# Side-chain swaps in a minibinder for a CENP-V/GFA protein

The target is a CENP-V/GFA domain-containing protein from Alphaproteobacteria.

Target sequence: MSTTGHSGRCLCGAVRFHTQATPKGASVCHCSQCRKQSGHLWASAYVPRDALDITGEVTWYASSEAAHRGFCATCGSNLFWAAHEEDTMSFALGALDGPTGLRLEKHIFTADKGDYYDIADDLPQKA

Starting minibinder: QSIYDALDGGSPERARRIRDYIEETGMTPAEAVRALAPDVADEPMMFTALVEAVRRVMRGEEPS

Every structure and every change in binding described here comes from computation, not measurement.

Step 1. What does P44→R/M45→F/A49→L do to the starting design, our first reference? In the binder's third helix, P44 rests on target Y46 and W81, M45 on C29, C34, W81 and I108, and A49 on F109. Prediction: the variant is far inferior by the score and has no reliable pose. Three larger side chains may overcrowd this largely hydrophobic patch.

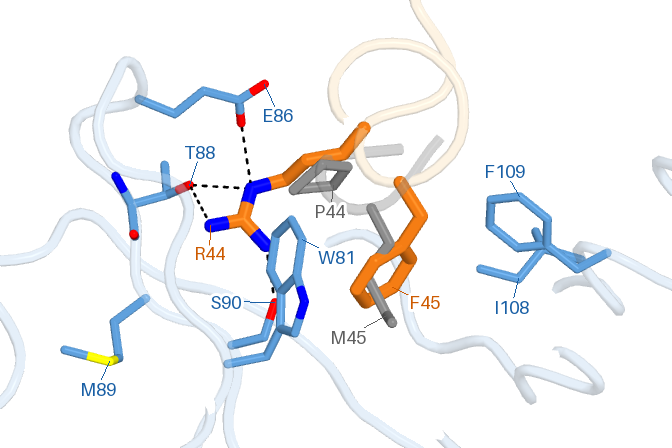
P44→R/M45→F near target W81, I108 and F109, with old side chains gray, new ones orange and target residues blue. Each close-up shows one of several predicted models, with close polar atoms joined by dashes; the description keeps to bonds found in a majority of the models.

Step 2. How does A6→L/E43→K/F47→S/R55→F fare? Binder A6 touches target F109 and D112, and F47 touches E86, while E43 and R55 form salt bridges with K106 and E85, respectively. Prediction: the modelled interaction gets much weaker, and the binder cannot be placed with confidence. Both bridges lose a required charge, and the new lysine could repel target K106.

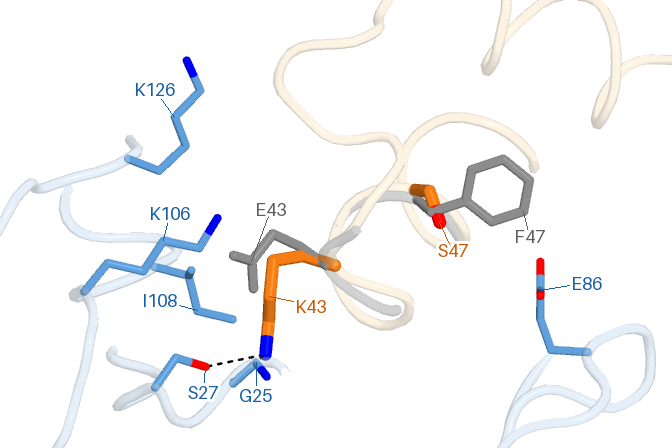
E43→K/F47→S with target E86, K106 and I108.

Step 3. What about D42→S/E43→I/M45→A/E52→Q? The binder's loop residues D42 and E43 pair with target K126 and K106, M45 lies against W81 and I108, and E52 hydrogen-bonds to S64 and the A66 backbone. Prediction: far inferior by the score, with the docking left uncertain. Removing three negative charges and most of the methionine probably costs both electrostatic attraction and packing.

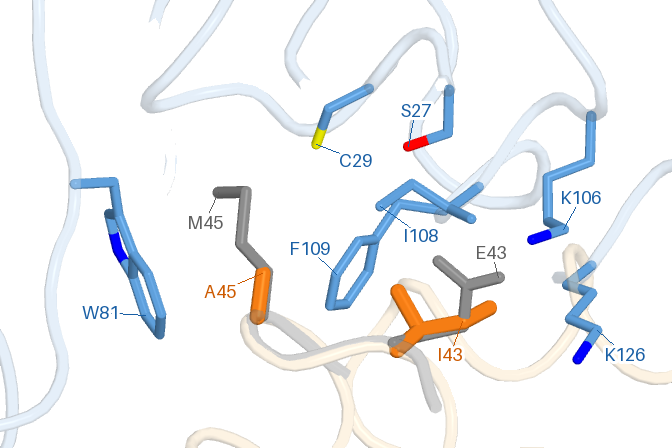
M45→A/E43→I laid onto the reference pose, near target W81, K106 and I108.

Step 4. Where does D8→F/P44→T/R59→S lead? Binder D8 and R59 only graze target A127 and E65, whereas P44 sits against Y46 and W81. Prediction: to a much weaker modelled interaction and no dependable pose. The proline is a plausible suspect, since its rigid ring suits both the start of a helix and an aromatic surface, but it is not changed alone.

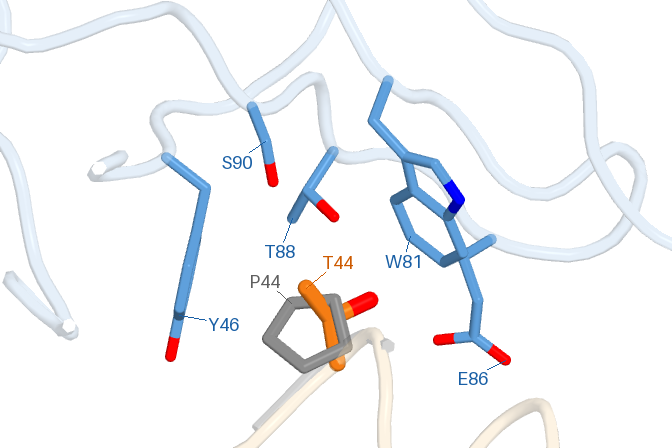
P44→T beside target Y46 and W81.

Step 5. What comes of D5→P/D8→G/G9→L in the binder's N-terminal loop? D5 has no steady partner, while D8 and G9 brush target A127 and A111. Prediction: the score is essentially level, so the reference stays. Binder L9 now packs on target F109, P5 and G8 make only glancing contact, and I3 leaves C31 and F109. One hydrophobic contact may simply be replacing another.

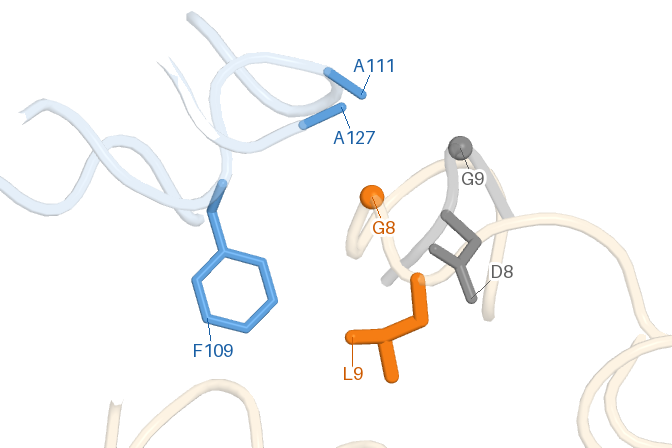
D8→G/G9→L with target F109, A111 and A127.

Step 6. How does the third helix respond to P44→S/F47→W/R55→A? These binder residues meet target Y46 and W81, E86, and E85, respectively. Prediction: the variant is far inferior by the score, and no convincing complex emerges. Serine offers the aromatic rings less nonpolar surface than proline, and alanine cannot form the E85 salt bridge; either could contribute.

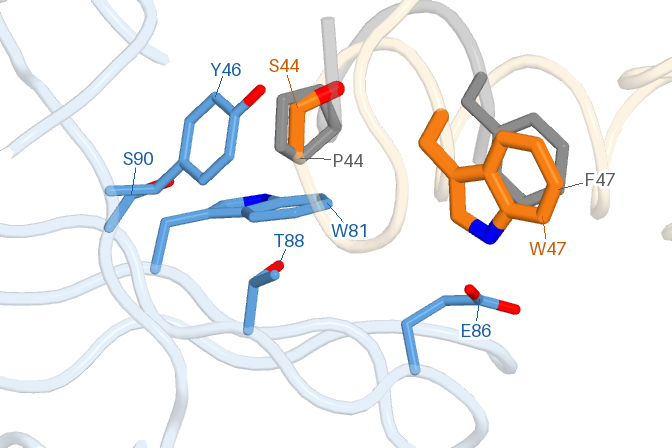
P44→S/F47→W laid onto the reference pose, near target Y46, W81 and E86.

Step 7. What follows from D39→P/M46→L/F47→I/E52→K? Binder D39 has a backbone hydrogen bond with target K126, M46 packs on I108, F109 and K126, F47 touches E86, and E52 bonds to S64. Prediction: the modelled interaction weakens sharply, leaving the pose unresolved. Proline may distort the loop, and lysine cannot accept hydrogen bonds as glutamate does, though the four effects cannot be separated.

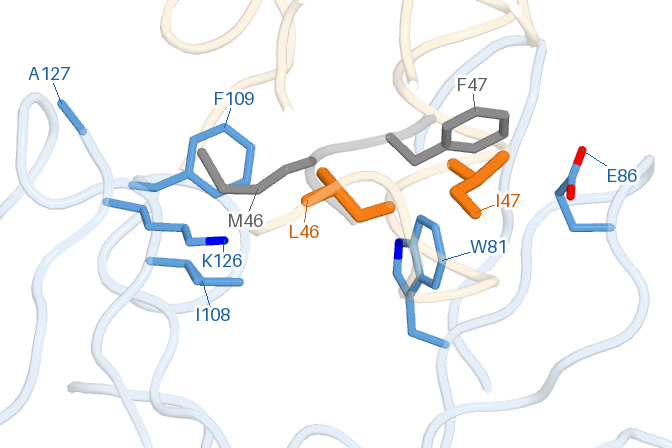
M46→L/F47→I laid onto the reference pose, near target E86, I108 and F109.

Step 8. What happens with I3→V/E43→S/F47→W? Binder I3 rests on target C31 and F109, E43 lies along I108 and pairs with K106, and F47 meets E86. Prediction: this design is inferior by the score. V3 moves to target Q33, and S43 hardly reaches its old partners. W47 adds a hydrogen bond to E86, apparently too little to offset losing the salt bridges from binder E43 to K106 and from R34 to E86.

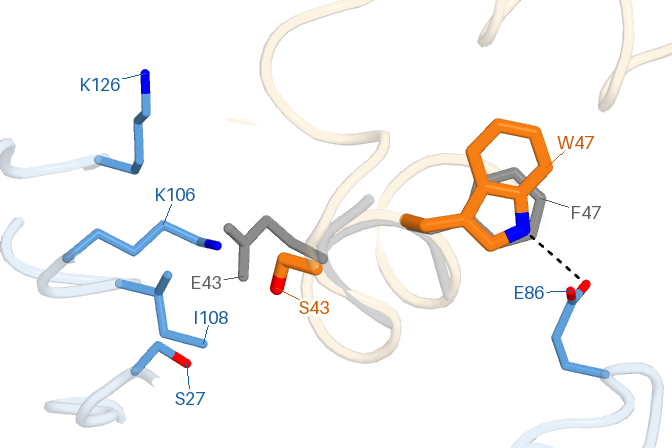
E43→S/F47→W with target E86, K106 and I108.

Step 9. And I3→V/M46→W/E52→M? Binder I3 and M46 share target F109, M46 also covers I108 and K126, and E52 hydrogen-bonds to S64 and A66. Prediction: the modelled interaction gets weaker. V3 again shifts to target Q33, W46 gains a hydrogen bond to the A127 backbone but gives up I108, and M52 touches E65 and A66 without hydrogen bonds. The lost packing and polar contacts seem to outweigh the gain.

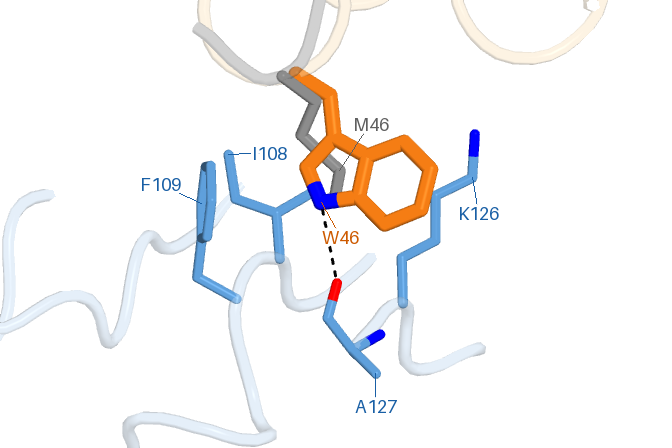
M46→W among target I108, F109, K126 and A127.

Step 10. What is the effect of G9→L/G10→V/A30→K/A35→R? Binder G9 skims target A111; its loop neighbour G10, and A30 and A35 in the second helix, have no lasting target contacts. Prediction: the variant is superior by the score and becomes the reference, carrying all four swaps forward. K30 forms salt bridges with target E85 and E86, L9 packs on F109 and D112 as I3 lets go, and V10 and R35 find no steady partner. Since L9 also appeared in the level step 5, the new charge pairing is an appealing explanation, though not an isolated one.

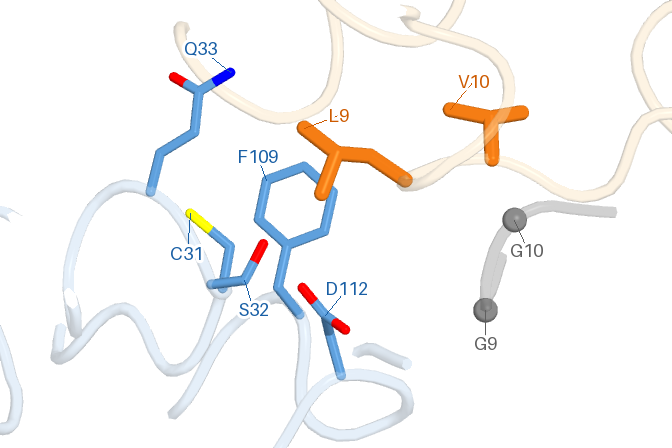
G9→L/G10→V near target F109 and D112, with the earlier binder laid onto the variant's pose.

Step 11. How does this reference take Q1→F/M45→V/R55→K? Binder Q1 grazes target A62, M45 now nestles among C29, W42, W81 and I108, and R55 pairs with E85. Prediction: the modelled interaction becomes far weaker. F1 makes no stable contact, V45 packs only on target W81 and F109, and K55 scarcely meets E85. Valine looks too short for the pocket, and keeping a positive charge at 55 does not preserve the bridge.

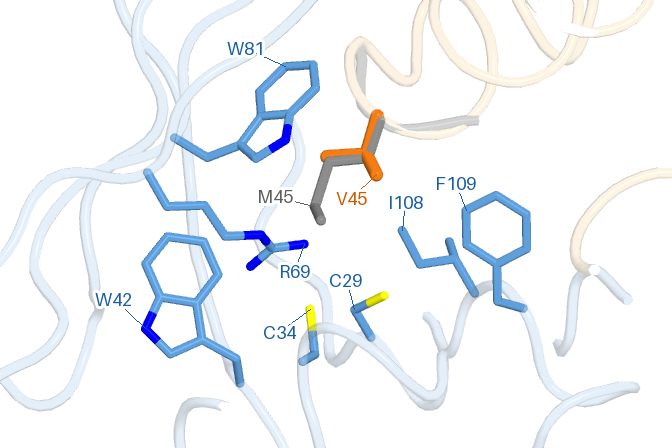
M45→V with target C29, W42, W81, I108 and F109.

Step 12. What does Y4→F/M45→F/E52→R bring? Binder Y4 lies on target Q33 and S64, M45 occupies its pocket, and E52 hydrogen-bonds to S64 and the E65 backbone. Prediction: a design inferior by the score. F45 still packs on target W42, W81 and I108, but F4 disengages and R52 makes only faint contact. Although arginine removes a like-charge clash with target E65, glutamate's hydrogen bonds may be worth more.

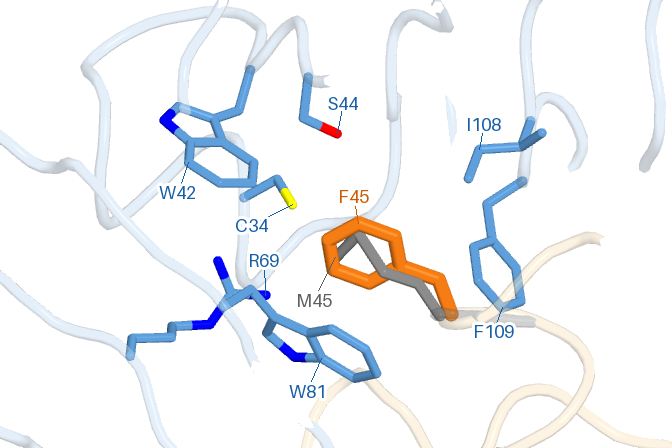
M45→F with target C34, W42, W81 and I108.

Step 13. How about Y4→F/M45→F/F47→Q/R55→L? Binder Y4 and M45 start as in step 12, with F47 against target E86 and R55 bridged to E85. Prediction: the modelled interaction is much weaker. F4 and F45 keep their predecessors' partners and Q47 hydrogen-bonds to E86, but L55 has no steady contact, and binder K30 also loses E85. Leaving that target carboxylate without either partner is a likely cost.

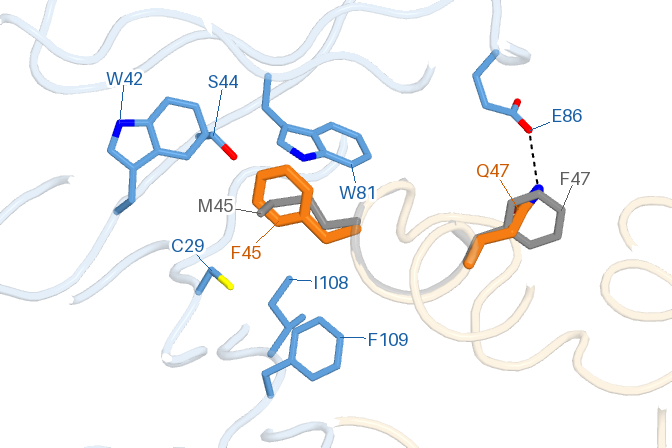
M45→F/F47→Q near target W42, W81 and E86.

Step 14. What happens at the entrance to the third helix with D42→S/E43→A/P44→L? Binder D42 bonds through its backbone to target Y46, E43 pairs with K106, and P44 packs on Y46 and W81. Prediction: by the score the result is far inferior, with no trustworthy pose. Leucine keeps position 44 hydrophobic, but proline's shape and the neighbouring negative charges may matter as well.

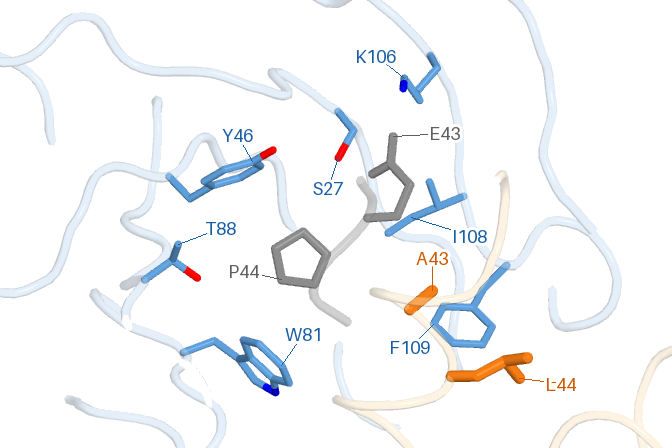
E43→A/P44→L laid onto the reference pose, near target Y46, W81 and K106.

Step 15. Where does S2→D/D42→Q/M45→L/R59→E leave the design? Binder S2 brushes target S64, D42 bonds to Y46, M45 sits against W42 and W81, and R59 now forms a salt bridge with E65. Prediction: the modelled interaction falls off steeply, and the binder's placement is uncertain. E59 could repel target E65, and branched leucine may fit the pocket less well than flexible methionine.

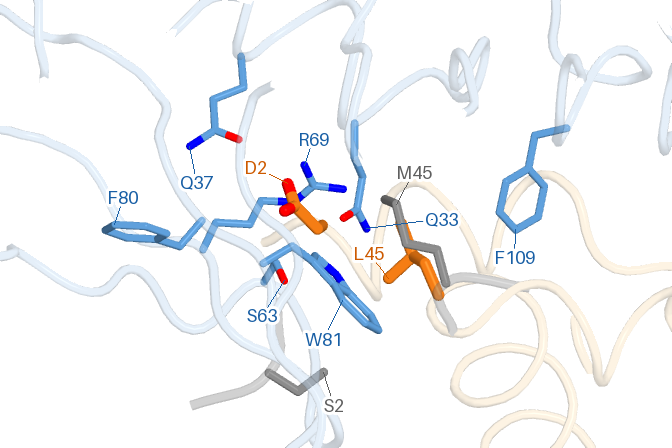
M45→L/S2→D laid onto the reference pose, near target Q33, W81 and F109.

Step 16. What results from Q1→M/K30→H/D42→K/M45→V? Binder Q1 has slight contact with target A62, K30 pairs with E85 and E86, D42 bonds to Y46, and M45 packs in its pocket. Prediction: the variant is far inferior by the score and lacks a credible pose. Mostly neutral histidine is probably a poor partner for two glutamates, while K42 reverses a charge and V45 may again underfill the pocket.

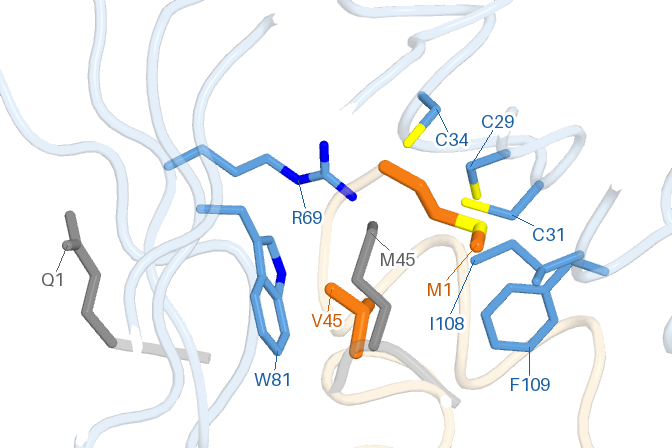
M45→V/Q1→M laid onto the reference pose, near target C29, W81 and I108.

Step 17. What does L7→H/D8→G/A53→L do? In the reference, neither binder loop residues L7 and D8 nor A53 in the third helix touch the target steadily. Prediction: the modelled interaction gets stronger, and all three swaps pass into a new reference. H7 and G8 only skim target A111 and A127, and L53 has no steady contact. Elsewhere, binder I3 returns to C31 and F109 and D5 meets A111, while Y4 and A49 lose contacts. The benefit may be indirect, through a rearranged loop.

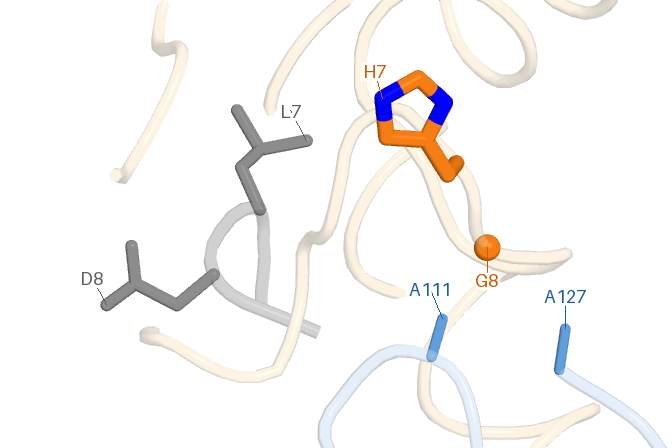
L7→H/D8→G near target A111 and A127, with the earlier binder laid onto the variant's pose.

Step 18. How does S2→Y/I3→Y/R34→Y/M46→F compare? Binder S2 grazes target S32 and D112, I3 packs on C31 and F109, R34 brushes E86, and M46 covers I108, F109 and K126. Prediction: it is inferior by the score, and the reference stands. Y3 and F46 keep the old partners, F46 adds target A127, and Y2 and Y34 contribute little contact. The salt bridges from binder K30 to E85 and from E43 to K126 disappear, suggesting that the bulky rings disturb the fit.

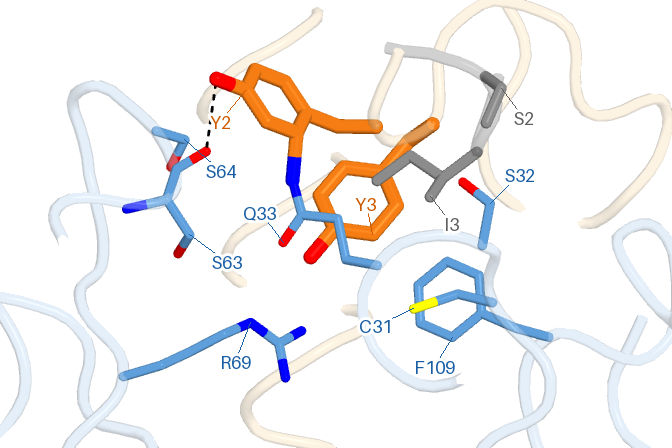
I3→Y/S2→Y near target C31, Q33, S64 and F109.

The best design overall comes from step 17 and combines L7→H/D8→G/G9→L/G10→V/A30→K/A35→R/A53→L. It is far superior to the start by the score, with a confidently predicted interface.

Final minibinder: QSIYDAHGLVSPERARRIRDYIEETGMTPKEAVRRLAPDVADEPMMFTALVELVRRVMRGEEPS

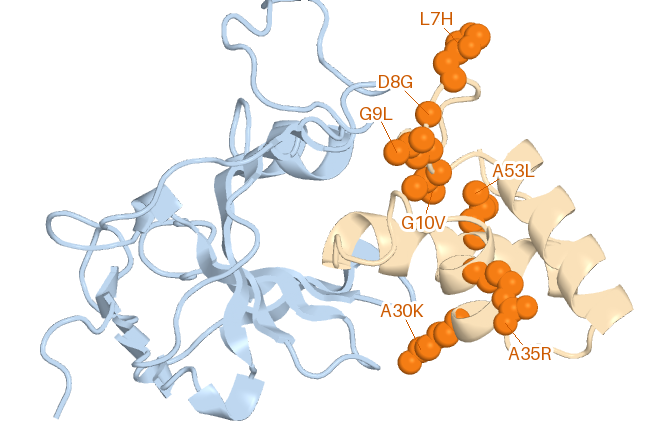
The final complex, with the target pale blue, the binder pale orange and side chains that differ from the start as orange spheres.

What does this target want? The predictions favor a hydrophobic centre on the binder's third helix: compact P44 on target Y46 and W81, flexible M45 among C29, W42, W81 and I108, M46 across I108, F109 and K126, and T48 against W81 and A83. Every variant replacing P44, M45 or M46 fares worse, though always with other swaps present.

Around that centre, they favor matched charges. Binder D42 and E43 should stay acidic to meet target K126 and, for E43, also K106. Basic K30, R55 and R59 suit the acidic stretch of target E85, E86 and E65, and binder E52 supplies hydrogen bonds to S64 and the neighbouring backbone.

The N-terminal loop appears more adaptable and benefits from nonpolar side chains: in the final model, binder I3 and V10 pack on target F109, while L9 lies against K126 and A127. The predictions argue against reshaping the central side chains, removing or reversing paired charges, and adding aromatic bulk at the expense of salt bridges.